Designing a minibinder against a Solitalea hemerythrin-like protein

Target, a hemerythrin-like domain-containing protein from Solitalea: MTQKPLKRHSSLIPISQKHHDILVLAQLISSKMPVYKGKPSSFEERKQYALSFYTGHLKSYFKNEQFKVFSYFSGHDSEIDKLIQEISAEQEKIIQLFEQLSENENASEVMNQISTLLIHNIRLQERKLFQLIQQRFSDQHLSDFKP

Starting design, an 80-residue minibinder: SEEEEEKRIKELKKEIAKRLRKLDGKSADEMVKEVKKFLKSVDLTPDELEHLKSFALLEIIAYAQQQDEDEVPKNYKKLL

Backbone model:
């Protein structure tokens, strides 16, 4: 069964584009992905790539840009608020796993947990949260959001 | 040289990424078709072709995971 491609409100498109890059990271650090030419293949290469992406982009994105999204849309709809709480709690766990990555005895397992949680988090935002936001907020309310 | 090859691959990856970004929100089938079209339009060694297919596959899977996870496995096999 093929679903229709998700339509994204123009105010949310920049966020969805950042989510694309996060999903690429999740694929690159997963042990389930085949080794391809040009992909970081060794555990240490994947770990360095993951940590570099985290310190350079992802930590700030979760703590700043995502907080702005959640603050703007919370407080209006109980189902949306519940999703925001779930998504936020999962992001805190992802941050904790990244902070422990270089120090954890089970670092390979930690990287796979990060990959799984990143995919789950992004899909929850894109397929559930953003869909409900687009359905339940007016076009003007969405257009007034400044990311 | 290796430096020239790496620069060429980097530029070809940028072009693939640009074409796929224009297809954001479209199906994985449309993305696979566009990548196949682009790769046929460029004179590539077997190593370059394998590298660019792998890059494109990662990009298409990422776009598909925002849309429909079940669609991804079927579509990326068409790049082979």
């Amino acid at each position: 069964m093929t679903q229709k491609p998700l339509k994204r409100h123009s105010s949310l498109i920049p966020i969805s584009q950042k989510h694309h890059d996060i999903l690429v990271l999740a694929q690159l650090i997963s042990s389930k992905m085949p080794v391809y030419k040009g992909k970081p293949s060794s555990f240490e290469e994947r770990k360095q790539y993951a940590l570099s992406f985290y310190t350079g982009h992802l930590k700030s994105y979760f703590k700043n840009e995502q907080f702005k999204v959640f603050s703007y849309f919370s407080g209006h709809d109980s189902e949306i608020d519940k999703l925001i709480q779930e998504i936020s709690a999962e992001q805190e766990k992802i941050i904790q796993l990244f902070e422990q990555l270089s120090e954890n005895e089970n670092a390979s397992e930690v990287m796979n947990q990060i990959s799984t949680l990143l995919i789950h988090n992004i899909r929850l935002q894109e397929r559930k949260l953003f869909q409900l936001i687009q359905q339940r907020f007016s076009d003007q309310h969405l257009s007034d959001f400044k990311p | 040289s290796e430096e020239e090859e790496e620069k060429r691959i980097k530029e070809l990856k940028k072009e693939i990424a640009k074409r796929l970004r224009k297809l954001d929100g479209k199906s994985a089938d449309e993305m696979v078709k566009e990548v196949k079209k682009f790769l046929k339009s460029v004179d590539l060694t077997p190593d370059e072709l394998e590298h660019l297919k792998s890059f494109a596959l990662l990009e298409i899977i990422a776009y598909a995971q925002q849309q429909d996870e079940d669609e991804v496995p079927k579509n990326y096999k068409k790049l082979l």

The target's site includes a helical face bearing S16, H20, L23, V24, Q27 and L28, with I119, R123, E126 and R127 alongside. Loops around L6 and from M33 to G38 flank it. The starting binder lies on this surface mainly through its third helix and the loop that follows.

Every structure and change in binding here comes from computation, not measurement. All mutations are in the binder, and each variant is built on and compared with the best design so far, initially the starting design.

1. Q: Is the A64->R/E71->A variant worth pursuing for binding? A: No, it is predicted to bind far worse, and it is dropped. Binder A64, in helix 3, only grazes target R123, and loop residue E71 only grazes target T2. The variant has no reliable pose. Adding a positive charge and removing a negative one may be unfavorable near a target arginine, but neither mutation can be blamed individually.

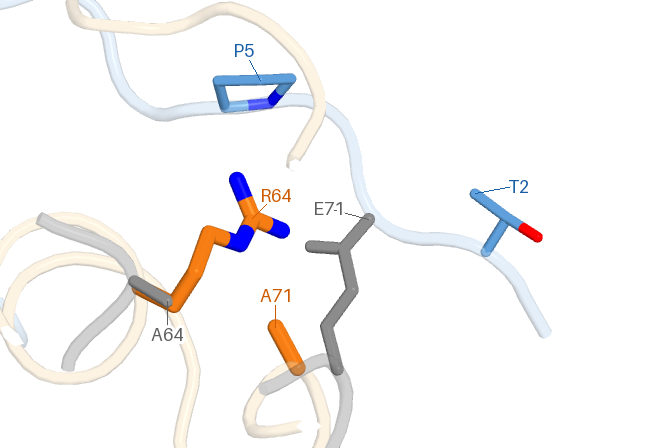
A64->R/E71->A near target T2 and P5, with old side chains gray, new ones orange and target residues blue. Dashes in these pictures mark polar contacts in a single prediction; the text counts only contacts that most of the models share.

2. Q: Would you expect L58->N to destabilise the binder–target complex? A: Yes, the modelled complex is destabilised, so leucine stays. Binder L58, in helix 3, rests against target L28, whereas the asparagine variant cannot be placed with confidence. A shorter, polar amide is probably a poor partner for that hydrophobic side chain.

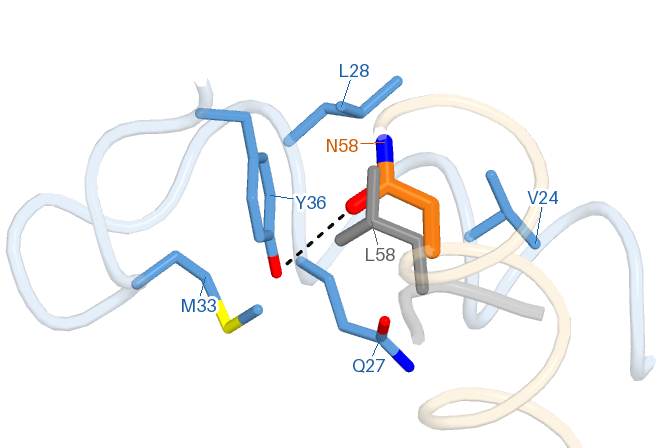
L58->N with target V24, Q27, L28, M33 and Y36.

3. Q: Before I order A62->G, does it hurt predicted binding? A: Yes, predicted binding suffers, and alanine stays. Binder A62 nestles against target H20, L23 and V24, and with glycine the pose becomes uncertain. Losing the methyl group probably leaves a gap, and glycine may also loosen helix 3.

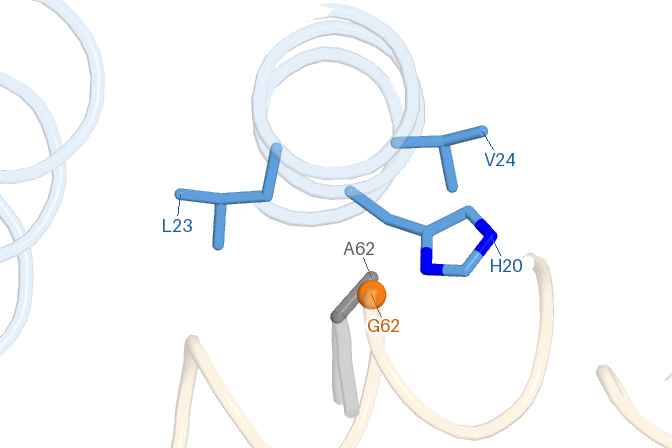
A62->G with target H20, L23 and V24.

4. Q: Would Q66->R/E69->Q be a step backward for this binder? A: No, it is a predicted step forward and becomes the best design so far. At the end of helix 3, binder Q66 hydrogen-bonds to the backbone of target S16 and touches L23. Arginine lies against target S16, L23 and E126, and forms a salt bridge with E126. In the next loop, binder E69 gives up its salt bridge to target R123, and Q69 has no lasting contact. The new charge pair plausibly outweighs the lost one, though the mutations are not separated here.

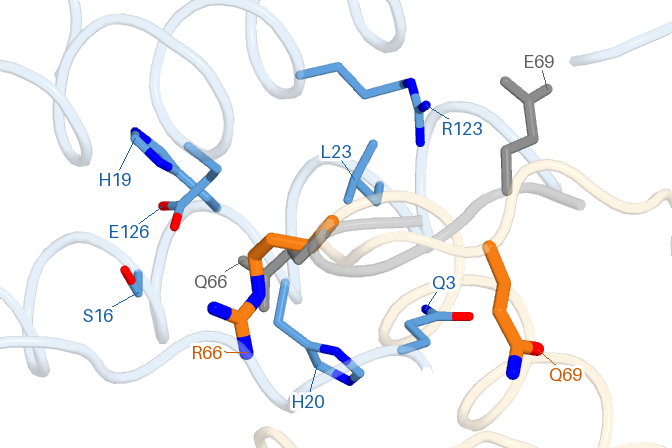
Q66->R/E69->Q with target Q3, S16, H19, H20, L23, R123 and E126.

5. Q: Is Q67->R worth pursuing? A: Not for binding, which is predicted to be about the same, so glutamine stays. This binder loop position touches target L6 either way, and arginine adds a backbone hydrogen bond to target R127. Elsewhere, target K37 trades its salt bridge with binder D47 for contact with binder E50. These changes seem to offer no net gain.

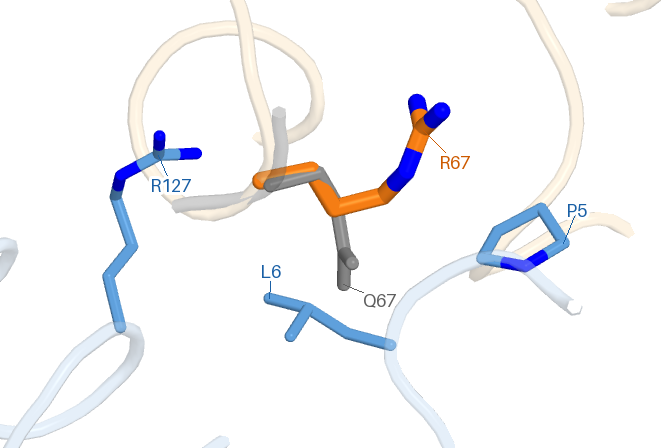
Q67->R with target P5, L6 and R127.

6. Q: Would you expect Y76->K to destabilise the complex? A: Yes, the prediction is a large destabilisation, and the variant is set aside. Binder Y76, in helix 4, has no persistent target contact, yet lysine leaves the pose unresolved. The contacts do not explain this. Perhaps a charge here disturbs the binder's own packing.

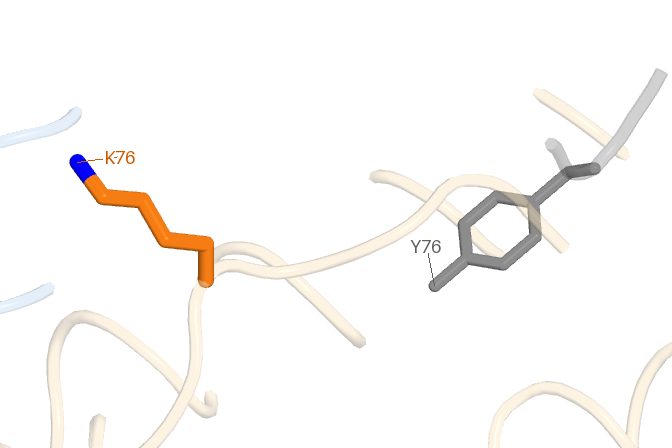
Y76->K laid onto the earlier design's pose, with no target residue near enough to draw.

7. Q: Before L58->D goes on the order sheet, does it hurt predicted binding? A: Yes, predicted binding suffers badly, and leucine is kept. In the best design so far, binder L58 sits against target L28, M33 and K39. Aspartate yields no dependable pose. Together with the asparagine result, this suggests a need for a nonpolar side chain, since burying a charge costs even more than burying an amide.

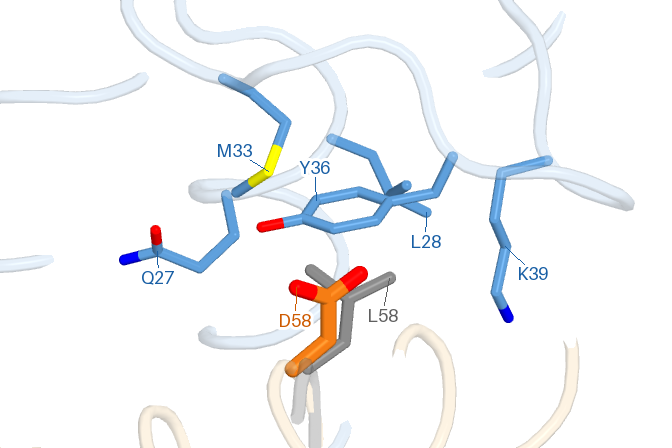
L58->D laid onto the earlier design's pose, with target Q27, L28, M33, Y36 and K39.

8. Q: Would S54->L be a step backward? A: Yes, predicted binding worsens, so serine stays. Binder S54, in helix 3, fits against target Y36, whereas leucine merely brushes target M33. Binder A62 gains contact with target V24, but binder D47, H51 and L58 lose their links to target K37, G38 and K39, respectively. The larger side chain probably pushes this target loop away.

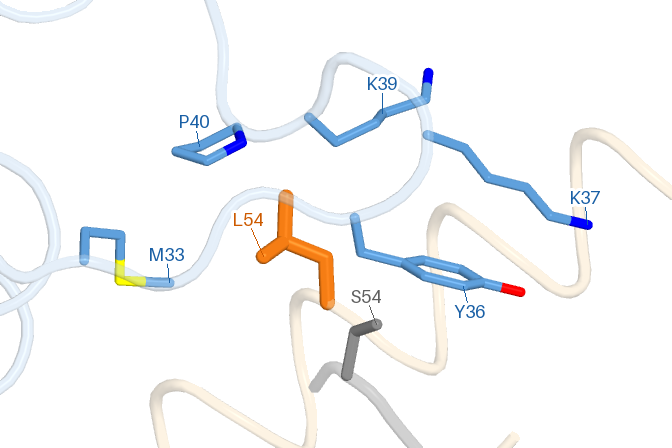
S54->L with target M33, Y36, K37, K39 and P40.

9. Q: Is the Q65->L variant worth pursuing? A: Yes, it is predicted to bind better, and it is carried forward. Binder Q65, in helix 3, touches target L23 and I119 and hydrogen-bonds to Q27. Leucine keeps the L23 contact and a backbone hydrogen bond to target R123, but loses the Q27 bond. Binder L58 and Q69 gain backbone hydrogen bonds to target Q27 and R123, respectively, and binder Y76 reaches target P34, while the salt bridge from binder D47 to target K37 goes. A nonpolar side chain probably suits target L23 better and helps the helix settle.

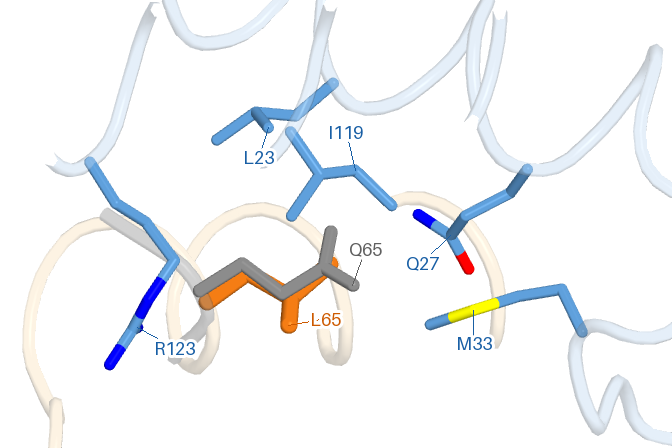
Q65->L with target L23, Q27, M33, I119 and R123.

10. Q: Would you expect L80->N to destabilise the complex? A: No, computed stability stays about the same, and the mutation is not adopted. Neither side chain at the binder's C-terminus holds on to the target, which likely explains the indifference. Binder D47 regains its salt bridge with target K37, while binder Q69 loses its backbone bond to target R123.

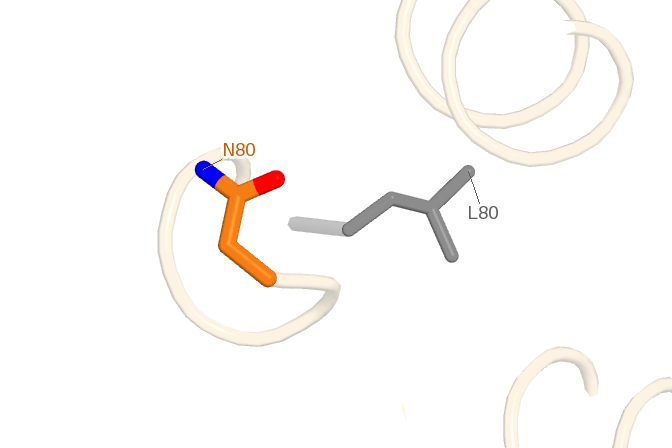
L80->N, with no target residue close enough to show.

11. Q: Before I order Y76->M, does it hurt predicted binding? A: No, it is essentially neutral in the model, and tyrosine stays. Methionine gives up binder Y76's contact with target P34, so that contact appears dispensable. Given the lysine result, this position may mainly need an uncharged, hydrophobic side chain to support the binder's fold.

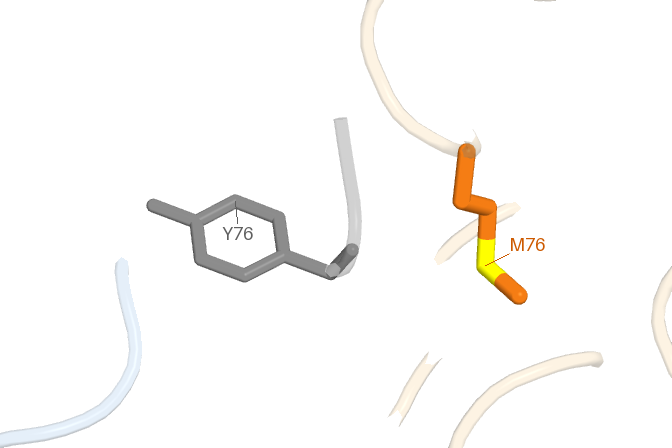
Y76->M with the old binder laid onto the new pose and no target residue within drawing range.

12. Q: Would E59->Q be a step backward? A: No, the model shows a step forward, giving a new best design so far. In helix 3, binder E59 touches and hydrogen-bonds to target H20, and glutamine preserves the bond. Further away, binder K13 and H51 gain hydrogen bonds to target Y36, with H51 also resting against it. A neutral amide may be cheaper to bury than a carboxylate, although the local contacts do not explain the distant gains.

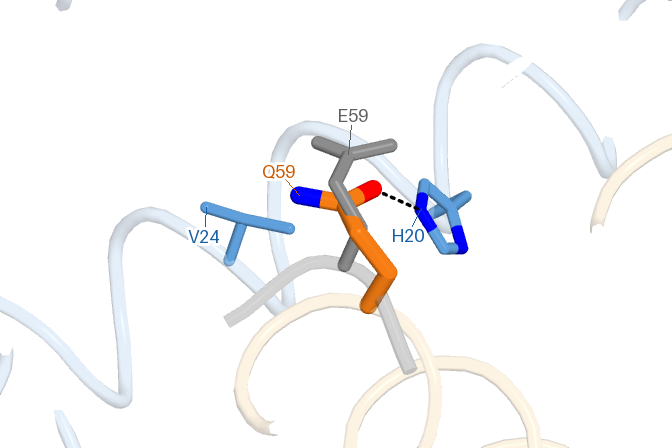
E59->Q with target H20 and V24.

13. Q: Is I61->K worth pursuing for binding? A: No, it is expected to bind worse, and isoleucine remains. Binder I61, in helix 3, touches target Q27 and P34, while lysine keeps only Q27. Binder K13 and H51 also let go of target Y36. New contacts from binder E50 to target K37 and binder Q67 to target L6 apparently cannot compensate. A branched hydrocarbon probably suits the proline ring better than a flexible, charged chain.

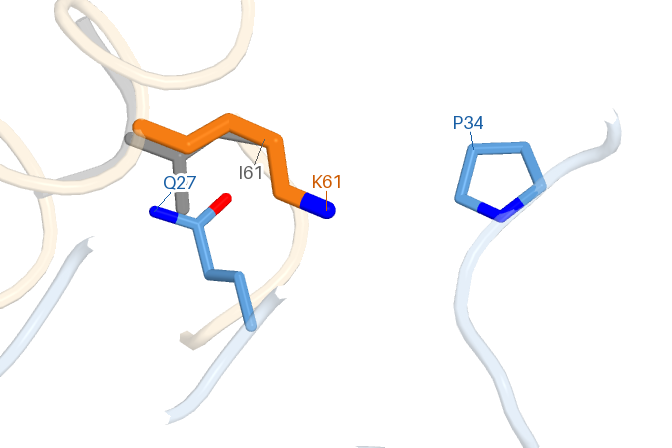
I61->K with target Q27 and P34.

14. Q: Would you expect R66->M to destabilise the complex? A: Yes, the complex is predicted to be less stable, so arginine is retained. Like binder R66, methionine touches target S16 and E126, and it also reaches H20 and L23. However, it cannot form the salt bridge with E126, and binder H51 loses its hydrogen bond to target Y36. This single mutation suggests that charge pairing matters more here than extra packing.

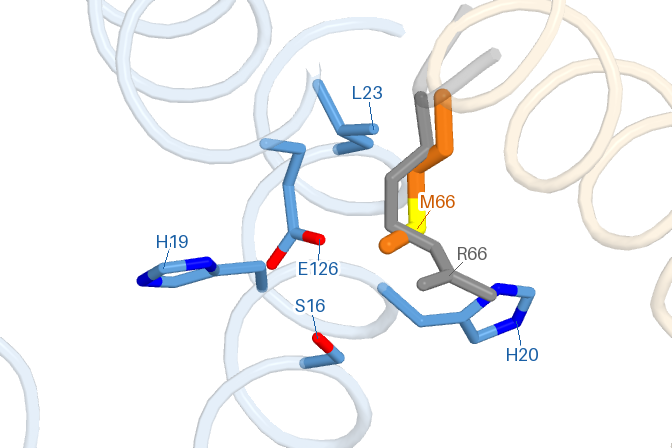
R66->M with target S16, H19, H20, L23 and E126.

15. Q: Before G25->L/A62->L goes on the order sheet, does it hurt predicted binding? A: Yes, predicted binding falls sharply, and both mutations are discarded. Binder loop residue G25 scarcely meets target P5, while leucine contacts target R8 and I13. At binder position 62, leucine keeps target L23 but exchanges H20 for V24 and Q27. Binder R21 gains contact with target Q17 and a salt bridge to D21, and binder L65 leans on target R123, but binder K13 and H51 lose target Y36. The added bulk seems to shift the binder, and either mutation could be responsible.

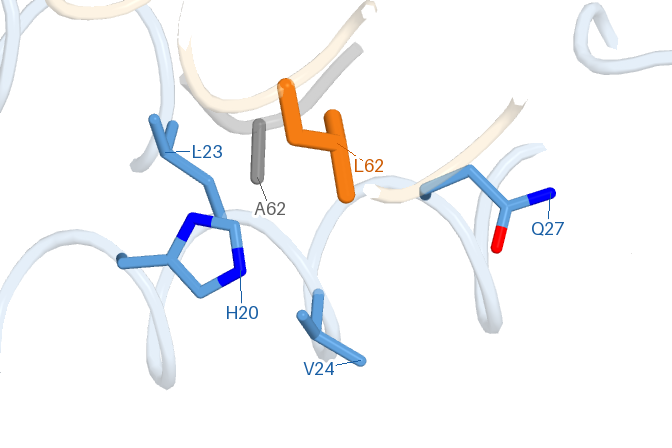
A62->L with target H20, L23, V24 and Q27.

16. Q: Would K26->I/Q67->M be a step backward? A: No, the prediction is more like standing still, and neither is kept. Binder loop residue K26 has no stable target contact, and isoleucine only skims target P5. Binder Q67 makes backbone hydrogen bonds to target R123 and R127. Methionine retains the R127 bond, while binder D68 picks up one to R123, which may offset the loss.

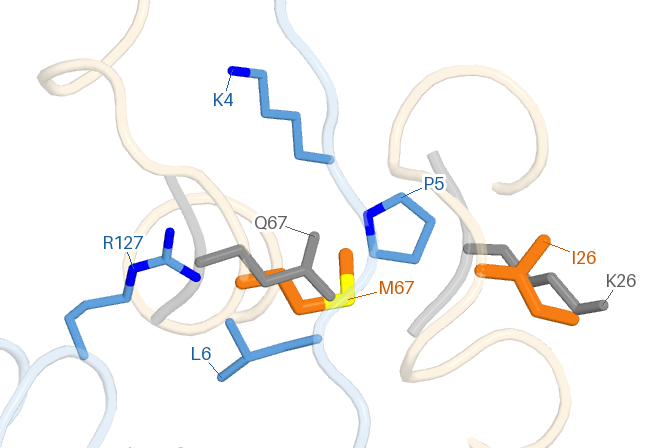
K26->I/Q67->M with target K4, P5, L6 and R127.

17. Q: Is Q67->R worth pursuing now that the binder carries L65 and Q59? A: Not for binding, which is again predicted to be about the same, so glutamine stays. The backbone hydrogen bond to target R127 survives, and the one to target R123 is lost. Binder position 67 seems to work largely through its backbone, which would explain its tolerance of different side chains.

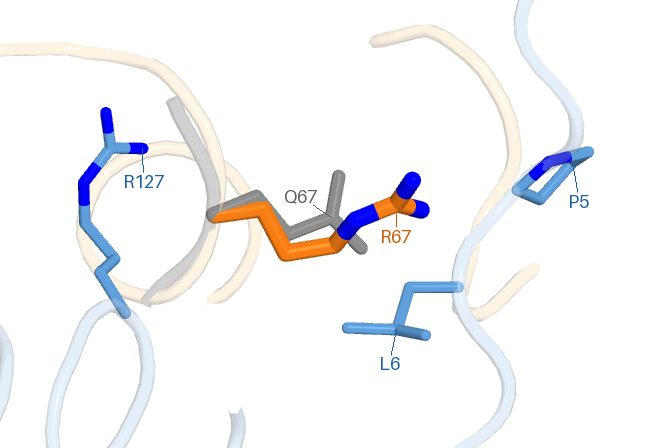
Q67->R with target P5, L6 and R127.

The best design overall is variant 12, carrying E59->Q/Q65->L/Q66->R/E69->Q. It is predicted to bind far better than the starting design, with a confidently modelled interface.

Its sequence: SEEEEEKRIKELKKEIAKRLRKLDGKSADEMVKEVKKFLKSVDLTPDELEHLKSFALLQIIAYALRQDQDEVPKNYKKLL

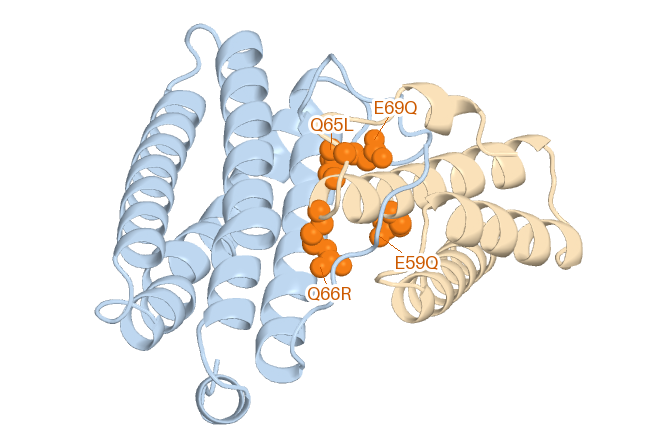
The whole final complex, with the target pale blue, the binder pale orange and side chains that differ from the start as orange spheres.

The predictions favor a binder whose third helix carries the interface. They favor hydrophobic side chains at binder positions 58 (against target L28 and Y36), 61 (against Q27 and P34) and 65 (against L23 and I119). Small residues suit the close fits, with serine at 54 beside target Y36 and alanine at 62 beside target H20 and L23. They also favor neutral glutamine at 59, hydrogen-bonded to target H20, and arginine at 66, paired with target E126.

At the edges of the modelled interface, binder K13 and H51 hold target Y36, while binder loop 67–70 meets target R123 and R127 through backbone hydrogen bonds and the salt bridges of D68 and D70. Binder positions 67 and 80 tolerate the changes tried.

The predictions argue against asparagine or aspartate at 58, lysine at 61 or 76, leucine at 54, glycine at 62 and losing the charge at 66. They also disfavor A64->R/E71->A and G25->L/A62->L, each known only as a pair.